Student: How can a nanobody grip a site where exposed hydrophobic side chains lie beside polar, often acidic loops?

Tutor: It has to cover the greasy surface without leaving polar groups buried and unpaired. That is the problem posed by our target, a Knr4/Smi1-like domain-containing protein from Gammaproteobacteria. Every structure and outcome we discuss is computed, and none is measured.

Student: Here is the target: MSNIENLKHILNPPLDPLETDTDWDPVENQLGIKLPQDYKDFITSYGTGSVDSFLWIFNPFSKNQNINLFKCLETYREVFEYLDKNTSEIAIFSLFPAARGLLPFAATDNGDVLFWLVDGDPENWSIVINDARQDEYEKFDVSLVAFLTDILSNKLKSDVLPVGFPTENPSFRSIC

And the starting nanobody: EVQLVESGGGLVQAGGSLRLSCVASGIHFRSPFLAWYRQPPGNERDWVATIAFGRTYYADSVKGRFTVSRDNAKNTLYLQMNSLEPEDTATYYCWDFMNDIWGQGTLVTVSS

A model of the two together, with the target as the first chain:
Amino acid sequence: MSNIENLKHILNPPLDPLETDTDWDPVENQLGIKLPQDYKDFITSYGTGSVDSFLWIFNPFSKNQNINLFKCLETYREVFEYLDKNTSEIAIFSLFPAARGLLPFAATDNGDVLFWLVDGDPENWSIVINDARQDEYEKFDVSLVAFLTDILSNKLKSDVLPVGFPTENPSFRSIC
Amino acid sequence: EVQLVESGGGLVQAGGSLRLSCVASGIHFRSPFLAWYRQPPGNERDWVATIAFGRTYYADSVKGRFTVSRDNAKNTLYLQMNSLEPEDTATYYCWDFMNDIWGQGTLVTVSS
Repeated sequence: MSNIENLKHILNPPLDPLETDTDWDPVENQLGIKLPQDYKDFITSYGTGSVDSFLWIFNPFSKNQNINLFKCLETYREVFEYLDKNTSEIAIFSLFPAARGLLPFAATDNGDVLFWLVDGDPENWSIVINDARQDEYEKFDVSLVAFLTDILSNKLKSDVLPVGFPTENPSFRSIC
Repeated sequence: EVQLVESGGGLVQAGGSLRLSCVASGIHFRSPFLAWYRQPPGNERDWVATIAFGRTYYADSVKGRFTVSRDNAKNTLYLQMNSLEPEDTATYYCWDFMNDIWGQGTLVTVSS
């Protein structure tokens, strides 16, 4: 049974997903790596939008610079470069494409960022959540779609994500 | 529309303290990268402090005296300024790096 079908049971996809594409080759060529299949399935089924008006999965096909996968990675790299130039202290983690670097794929309205730990087979990448308020991280050894399914059904809890997420009836809102 | 509004500036004696607030509104995402800058009279805008990915960074001139923090429930960035010196006199701005937007500033005047 497809992991995406389990998610669709909990989080209804939109009828006309925004900013979808079926050609992932240019995206993966530009990144220089393969992406998890369930991430591609999520983008195909849901497109650009928010989960419970709070969590945004970055979409490489989006025109919105705040949620485009490439633009977000570029912006985060620019911040790290700025901090390196203007402080004696450097960020405590490495961004993709560094070896075993973090690849940002989602963010919350609280400024928390979700990353893949890029290590080995994309189907086995871990999810890392950075707390925007403090220098703390959570790690989950699950795929994106399994993570969403378990969080939205309350089978998995995060200490970083606020108690009000998810709502009792999680929803996806298409909005770019 | 996305807006940042600073408050809490004013006149304070050297050695005193102030707490600045920056409240964000109309934002789809709150950036994990928020910063304070200041512009002394007649000078360029200088970096003061950043909170990025939960970690805080400070310019050498303010380290140990200033503290940046955020309260996500109030959508507010704070700058606690202690042991103020006349050289801290400036207009203080907050900056949301992800959205590339600035507040309009709040004036801090430190008298000797």

Numbering runs sequentially along each chain, with no antibody scheme. What does F53I do in the binder's CDR2?

Tutor: The modelled interaction gets weaker. The binder's F53 sits in a pocket lined by the target's Y76, F80, F93, V113 and F115, with a backbone hydrogen bond to N130. With isoleucine, no reliable binding arrangement emerges. Its branch close to the backbone may fit poorly, though that is only an inference. The starting design remains the parent sequence, on which the next mutation is made.

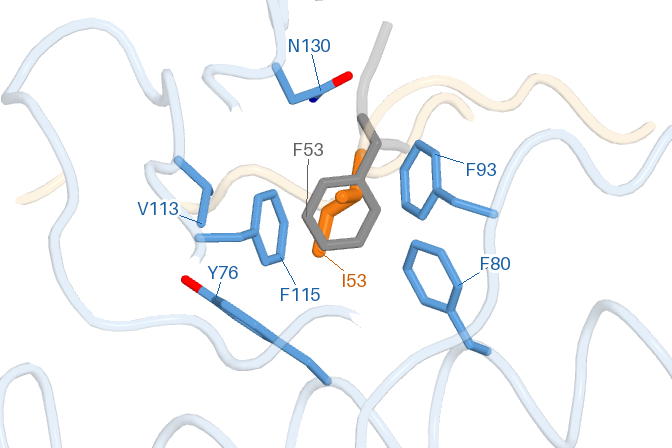
F53I beside target Y76, F80, F93, V113, F115 and N130, with the old side chain gray, the new one orange and target residues blue. Only one of the repeated predictions is pictured each time, with dashes for its possible hydrogen bonds; only those that persist from model to model count as bonds in the text.

Student: And T50I, also in CDR2?

Tutor: It is predicted to be helpful, and joins the parent sequence. Threonine only grazes the target's L83, whereas isoleucine rests against both Y82 and L83. Replacing a hydroxyl with more hydrocarbon probably covers this helical patch better. The binder's M98 also reaches target C72, although its R70 lets go of A132 and R133.

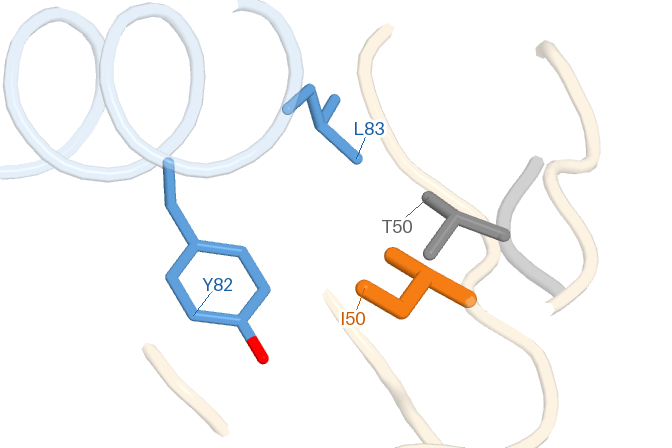
T50I with target Y82 and L83.

Student: What about F29T/F53L, spanning CDR1 and CDR2?

Tutor: This design outperforms in silico, so both mutations are carried forward. F29 hardly reaches target D109, while T29 meets W56. L53 gives up the target's Y76 and V79, keeps F80, F93 and the backbone bond to N130, and touches V113 and F115. The pocket apparently does not require a ring, and leucine branches farther out than isoleucine. Still, neither mutation can take the credit alone.

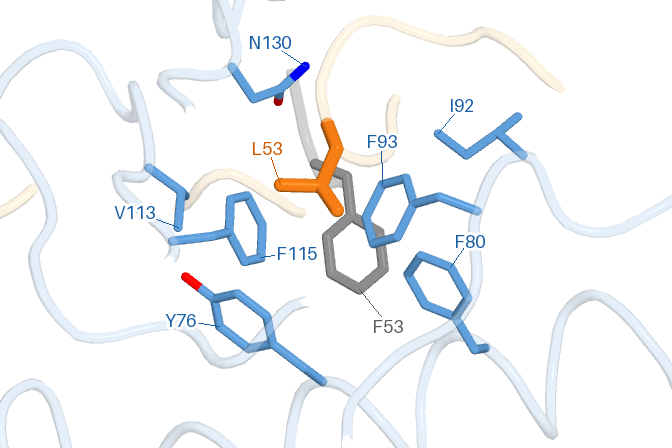
F53L with target Y76, F80, I92, F93, V113, F115 and N130.

Student: How does F33V fare in CDR1?

Tutor: It is expected to hurt. The binder's F33 lies across Y76, V79 and F80 on the target's helix. Valine touches T75, Y76 and V79 but misses F80. The nanobody settles differently, and its P32 and L53 both lose target V113. A shorter side chain seems to unsettle its neighbours too, so F33 stays.

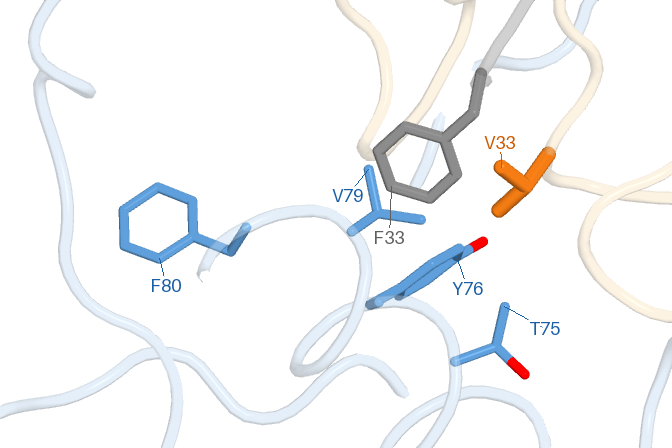
F33V with target T75, Y76, V79 and F80.

Student: And F33L?

Tutor: That is predicted to be harmless, with no clear gain, so the parent sequence is unchanged. Leucine keeps target V79 and trades Y76 and F80 for Y82 and L83, farther along the helix. As the binder moves, its W47 gains a hydrogen bond to the backbone of target N86, while its L53 loses F93. The gains and losses may roughly cancel.

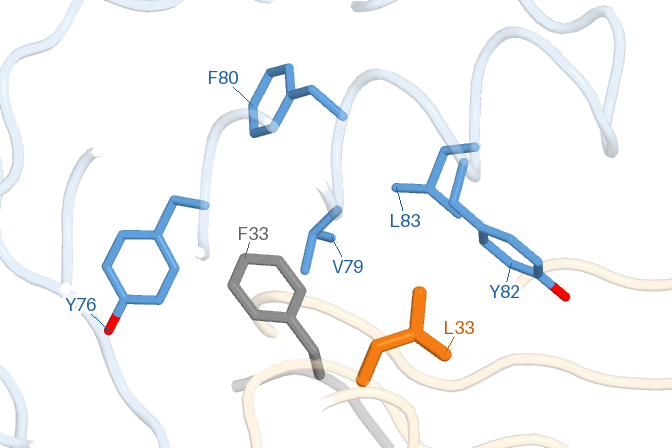
F33L with target Y76, V79, F80, Y82 and L83.

Student: What happens with M98D in CDR3?

Tutor: The modelled interaction gets much weaker, and the mutation is dropped. Methionine lies against the target's T75 and Y76, whereas aspartate only brushes T75. A short, charged side chain probably cannot replace that nonpolar cover, and a carboxylate is costly to shield from water without a partner.

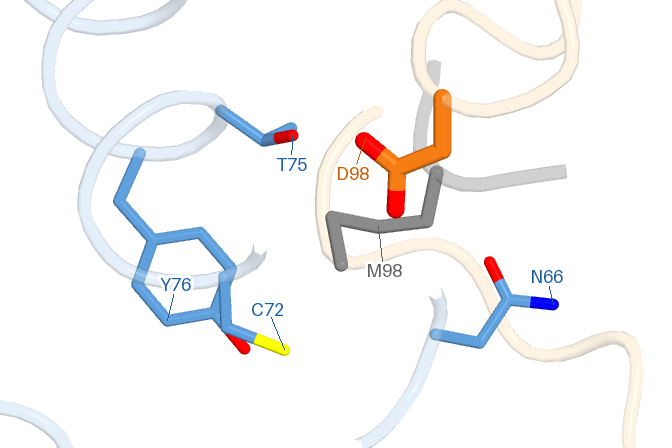
M98D with target N66, C72, T75 and Y76.

Student: And M98Y at the same spot?

Tutor: It underperforms badly in silico, so M98 stays. Tyrosine keeps target T75 and hydrogen-bonds to the backbone of N66, but loses Y76. The nanobody is repositioned, with its T29 leaving target W56 and its P32 leaving V113. A rigid ring may be unable to settle where flexible methionine does, even with a new hydrogen bond.

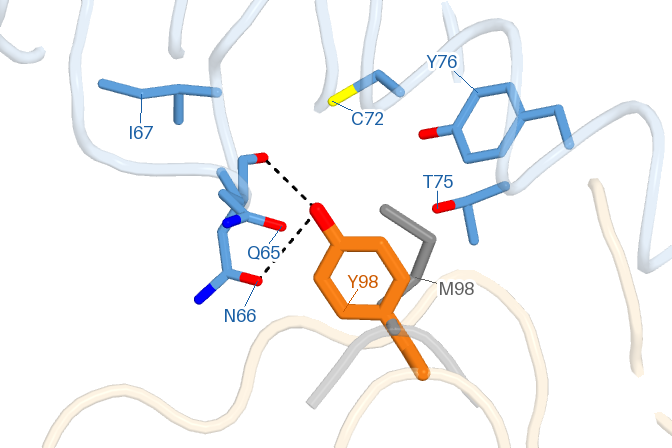
M98Y with target Q65, N66, I67, C72, T75 and Y76.

Student: Back in CDR1, what does F33K do?

Tutor: It is predicted to be very harmful and is discarded. Where phenylalanine covers target Y76, V79 and F80, the lysine design has no trustworthy placement, so I cannot describe new contacts. Bringing a charge onto that hydrophobic surface is a likely cause.

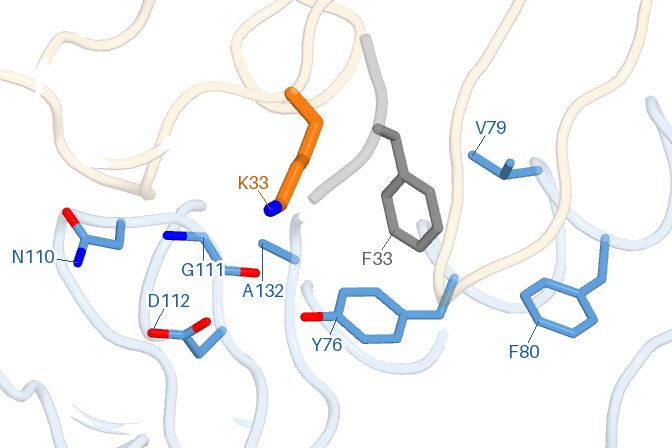
F33K, laid onto the earlier design's pose, with target Y76, V79, F80, N110, G111, D112 and A132.

Student: How about P32R/L53Q, in CDR1 and CDR2?

Tutor: The pair is expected to hurt, and neither is kept. Proline nestles against target Y76 and V113; arginine instead reaches F58 and A107 and hydrogen-bonds to the backbone of N66. Q53 touches Y76, F80 and V113, but lacks leucine's contacts with F93 and F115 and its backbone bond to N130. The binder moves, and its R55 loses a salt bridge to target E89. Both mutations put polar groups in nonpolar positions, so either could be responsible.

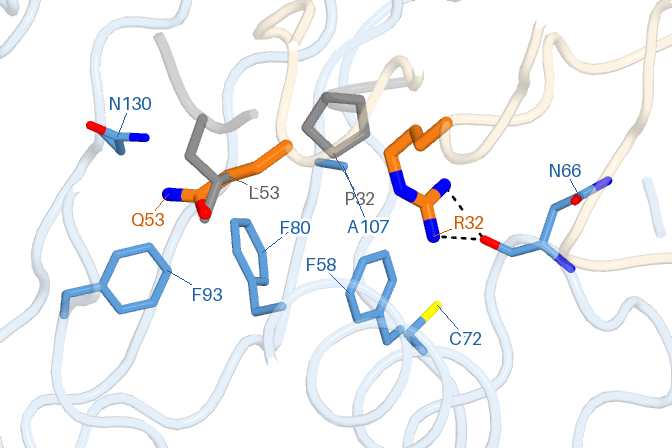
P32R/L53Q with target F58, N66, C72, F80, F93, A107 and N130.

Student: What comes of R30K/F33Y, both in CDR1?

Tutor: The modelled interaction gets far weaker, so the parent sequence stands. There, R30 lies along target D109 and N110, with a backbone-to-backbone hydrogen bond to D109, and F33 covers the helix. The mutated binder cannot be placed with confidence. Both substitutions look conservative, and without dependable contacts I cannot say which does the damage.

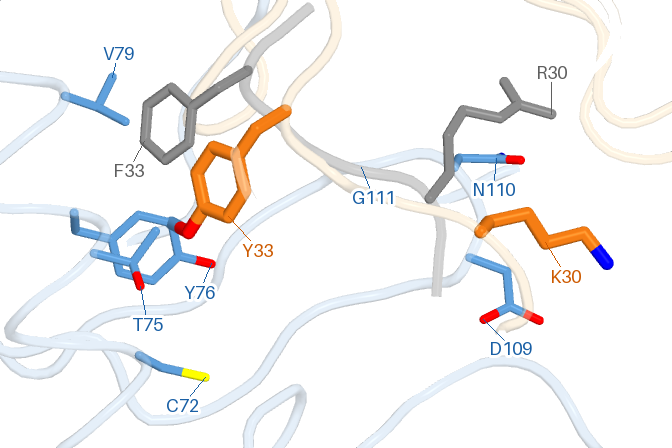
R30K/F33Y with target C72, T75, Y76, V79, D109, N110 and G111.

Student: And S31R/F33Y, in the same loop?

Tutor: This design strongly underperforms in silico and is set aside. S31 has no lasting contact, and R31 merely skims target N66. Y33 touches N66 and hydrogen-bonds to Y76, but abandons V79 and F80. In the altered arrangement, the binder's P32 loses target Y76 and V113. Both designs containing Y33 fare poorly, which casts suspicion on its hydroxyl, but F33Y never appears alone.

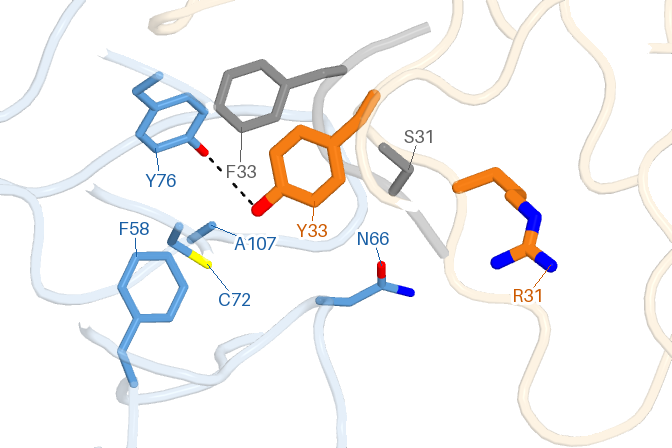
S31R/F33Y, with the old binder laid onto the new pose, beside target F58, N66, C72, Y76 and A107.

Student: What does R30H do in CDR1?

Tutor: It is expected to help, and enters the parent sequence. Like arginine, histidine lies against target D109 and N110 and hydrogen-bonds to the backbone of D109, though the bond is no longer backbone-to-backbone. The binder's T29 loses target W56. These contacts do not readily explain the gain, but they suggest that a full positive charge is unnecessary here.

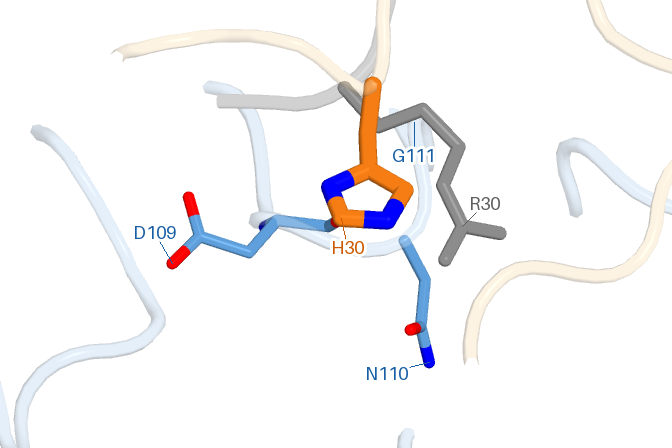
R30H with target D109, N110 and G111.

Student: How does F33L behave with H30 in place?

Tutor: This time it is predicted to be harmful, and F33 is retained. Leucine again exchanges target Y76 and F80 for Y82 and L83, keeping V79. As the nanobody moves, its H30 loses target N110, and its P32 and L53 lose V113. The same mutation made little difference earlier, so its effect appears to depend on the surrounding loop.

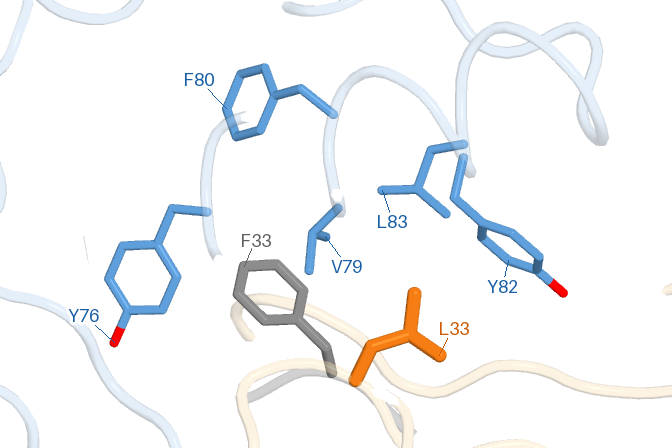
F33L in the H30 background, with target Y76, V79, F80, Y82 and L83.

Student: What about H30Y/R55Y, in CDR1 and CDR2?

Tutor: They are expected to hurt considerably, and both are left out. Y30 spreads over target A107, T108, D109 and G111 and forms a backbone hydrogen bond with N66, but loses histidine's bond to D109. Y55 keeps target I92 and adds F93 and N130, yet cannot make arginine's salt bridge with D135. The binder's Y37 also loses its hydrogen bond to target Y82. Extra aromatic contact may not repay the lost polar pairings, though the two effects cannot be separated.

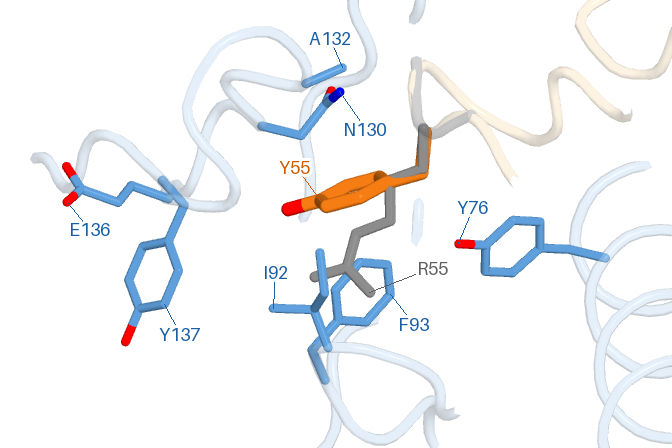
R55Y, with the old binder laid onto the new pose, beside target Y76, I92, F93, N130, A132, E136 and Y137.

Student: And M98Q in CDR3?

Tutor: The modelled interaction becomes much weaker, so methionine remains. It contacts target C72, T75 and Y76, while glutamine makes only glancing contact with N66 and T75. The two side chains are similar in length, which suggests that nonpolar character matters as well as reach. Aspartate, tyrosine and glutamine all lose Y76.

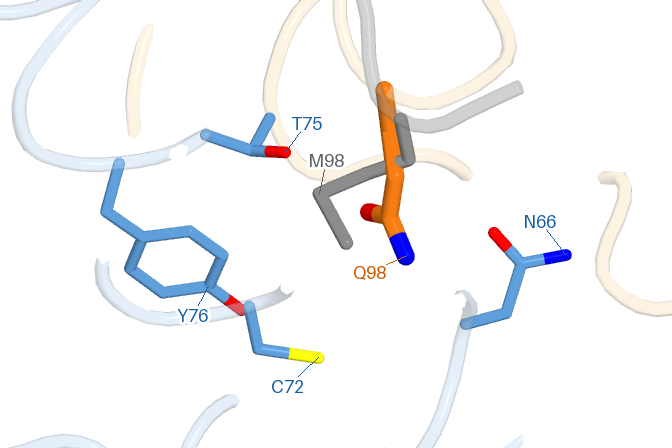
M98Q with target N66, C72, T75 and Y76.

Student: How does F33M/I51W do, across CDR1 and CDR2?

Tutor: It underperforms in silico and is not carried forward. M33 keeps target V79 and reaches Y82, but loses Y76 and F80. I51 scarcely meets target A132, while W51 leans on G111. The binder reorients, and its P32 loses target V113. This resembles the leucine designs at position 33, although the bulky tryptophan could also contribute.

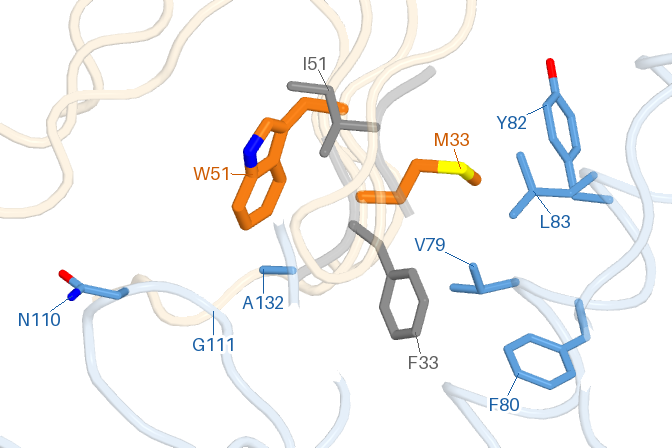
F33M/I51W with target V79, F80, Y82, L83, N110, G111 and A132.

Student: And R55K/T56K in CDR2?

Tutor: The modelled interaction gets stronger, and both mutations are kept. Like arginine, K55 lies against target I92 and D135, but its salt bridge goes to E89 instead of D135. T56 makes faint contact with target E89, and K56 equally faint contact with R133. The binder's F97 gains target Y82, while its H30 loses N110. More positive charge may suit these acidic loops, but neither lysine is tested alone.

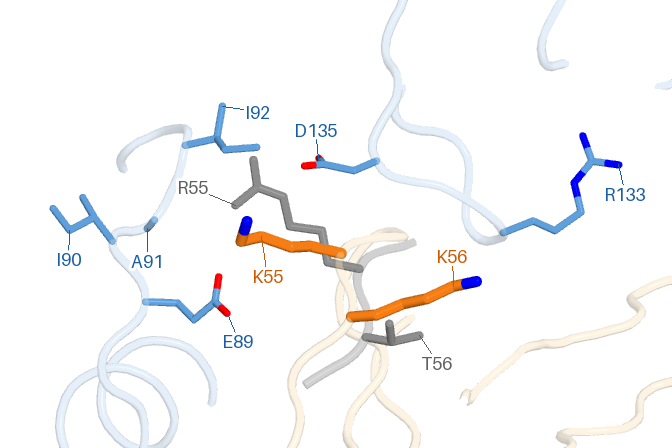
R55K/T56K with target E89, I90, A91, I92, R133 and D135.

Student: Which design comes out best overall?

Tutor: That one, carrying F29T/R30H/T50I/F53L/R55K/T56K. It far outperforms the starting nanobody in silico, and its interface is predicted with confidence.

Its sequence is: EVQLVESGGGLVQAGGSLRLSCVASGIHTHSPFLAWYRQPPGNERDWVAIIALGKKYYADSVKGRFTVSRDNAKNTLYLQMNSLEPEDTATYYCWDFMNDIWGQGTLVTVSS

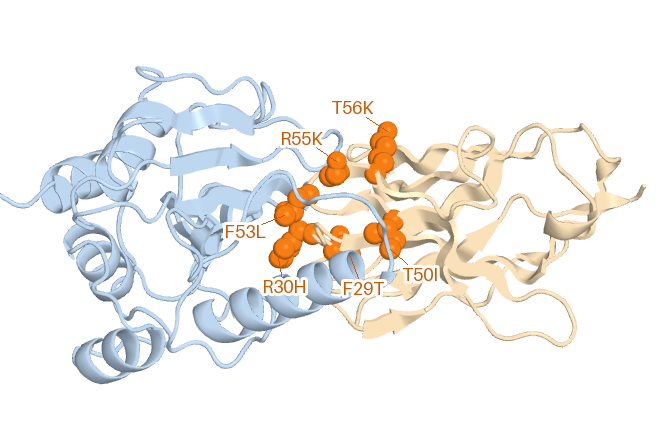
The whole final complex, with the target pale blue, the binder pale orange and side chains that differ from the start as orange spheres.

Student: So what does this target want from a binder?

Tutor: The predictions favor a well-fitted hydrophobic centre. On the binder, that means phenylalanine at 33 over target Y76, V79 and F80, with P32 against Y76 and V113. It also means leucine at 53 in the pocket of F80, F93, V113 and F115, isoleucine at 50 against Y82 and L83, and flexible, nonpolar methionine at 98 beside T75 and Y76.

Around that centre, they favor histidine at 30 by target D109 and a positive side chain at 55 near E89 and D135. The best design also retains hydrogen bonds from the binder's Y37, G54 and N72 to target Y82, D135 and N110, respectively.

They argue against charged or polar replacements at 33 and 98, smaller side chains at 33, and isoleucine at 53. Polar residues at 32 and 53, and tyrosines at 30 and 55, also look unfavorable, though only as pairs. Above all, the predictions discourage trading the central hydrophobic contacts for new ones at the edge.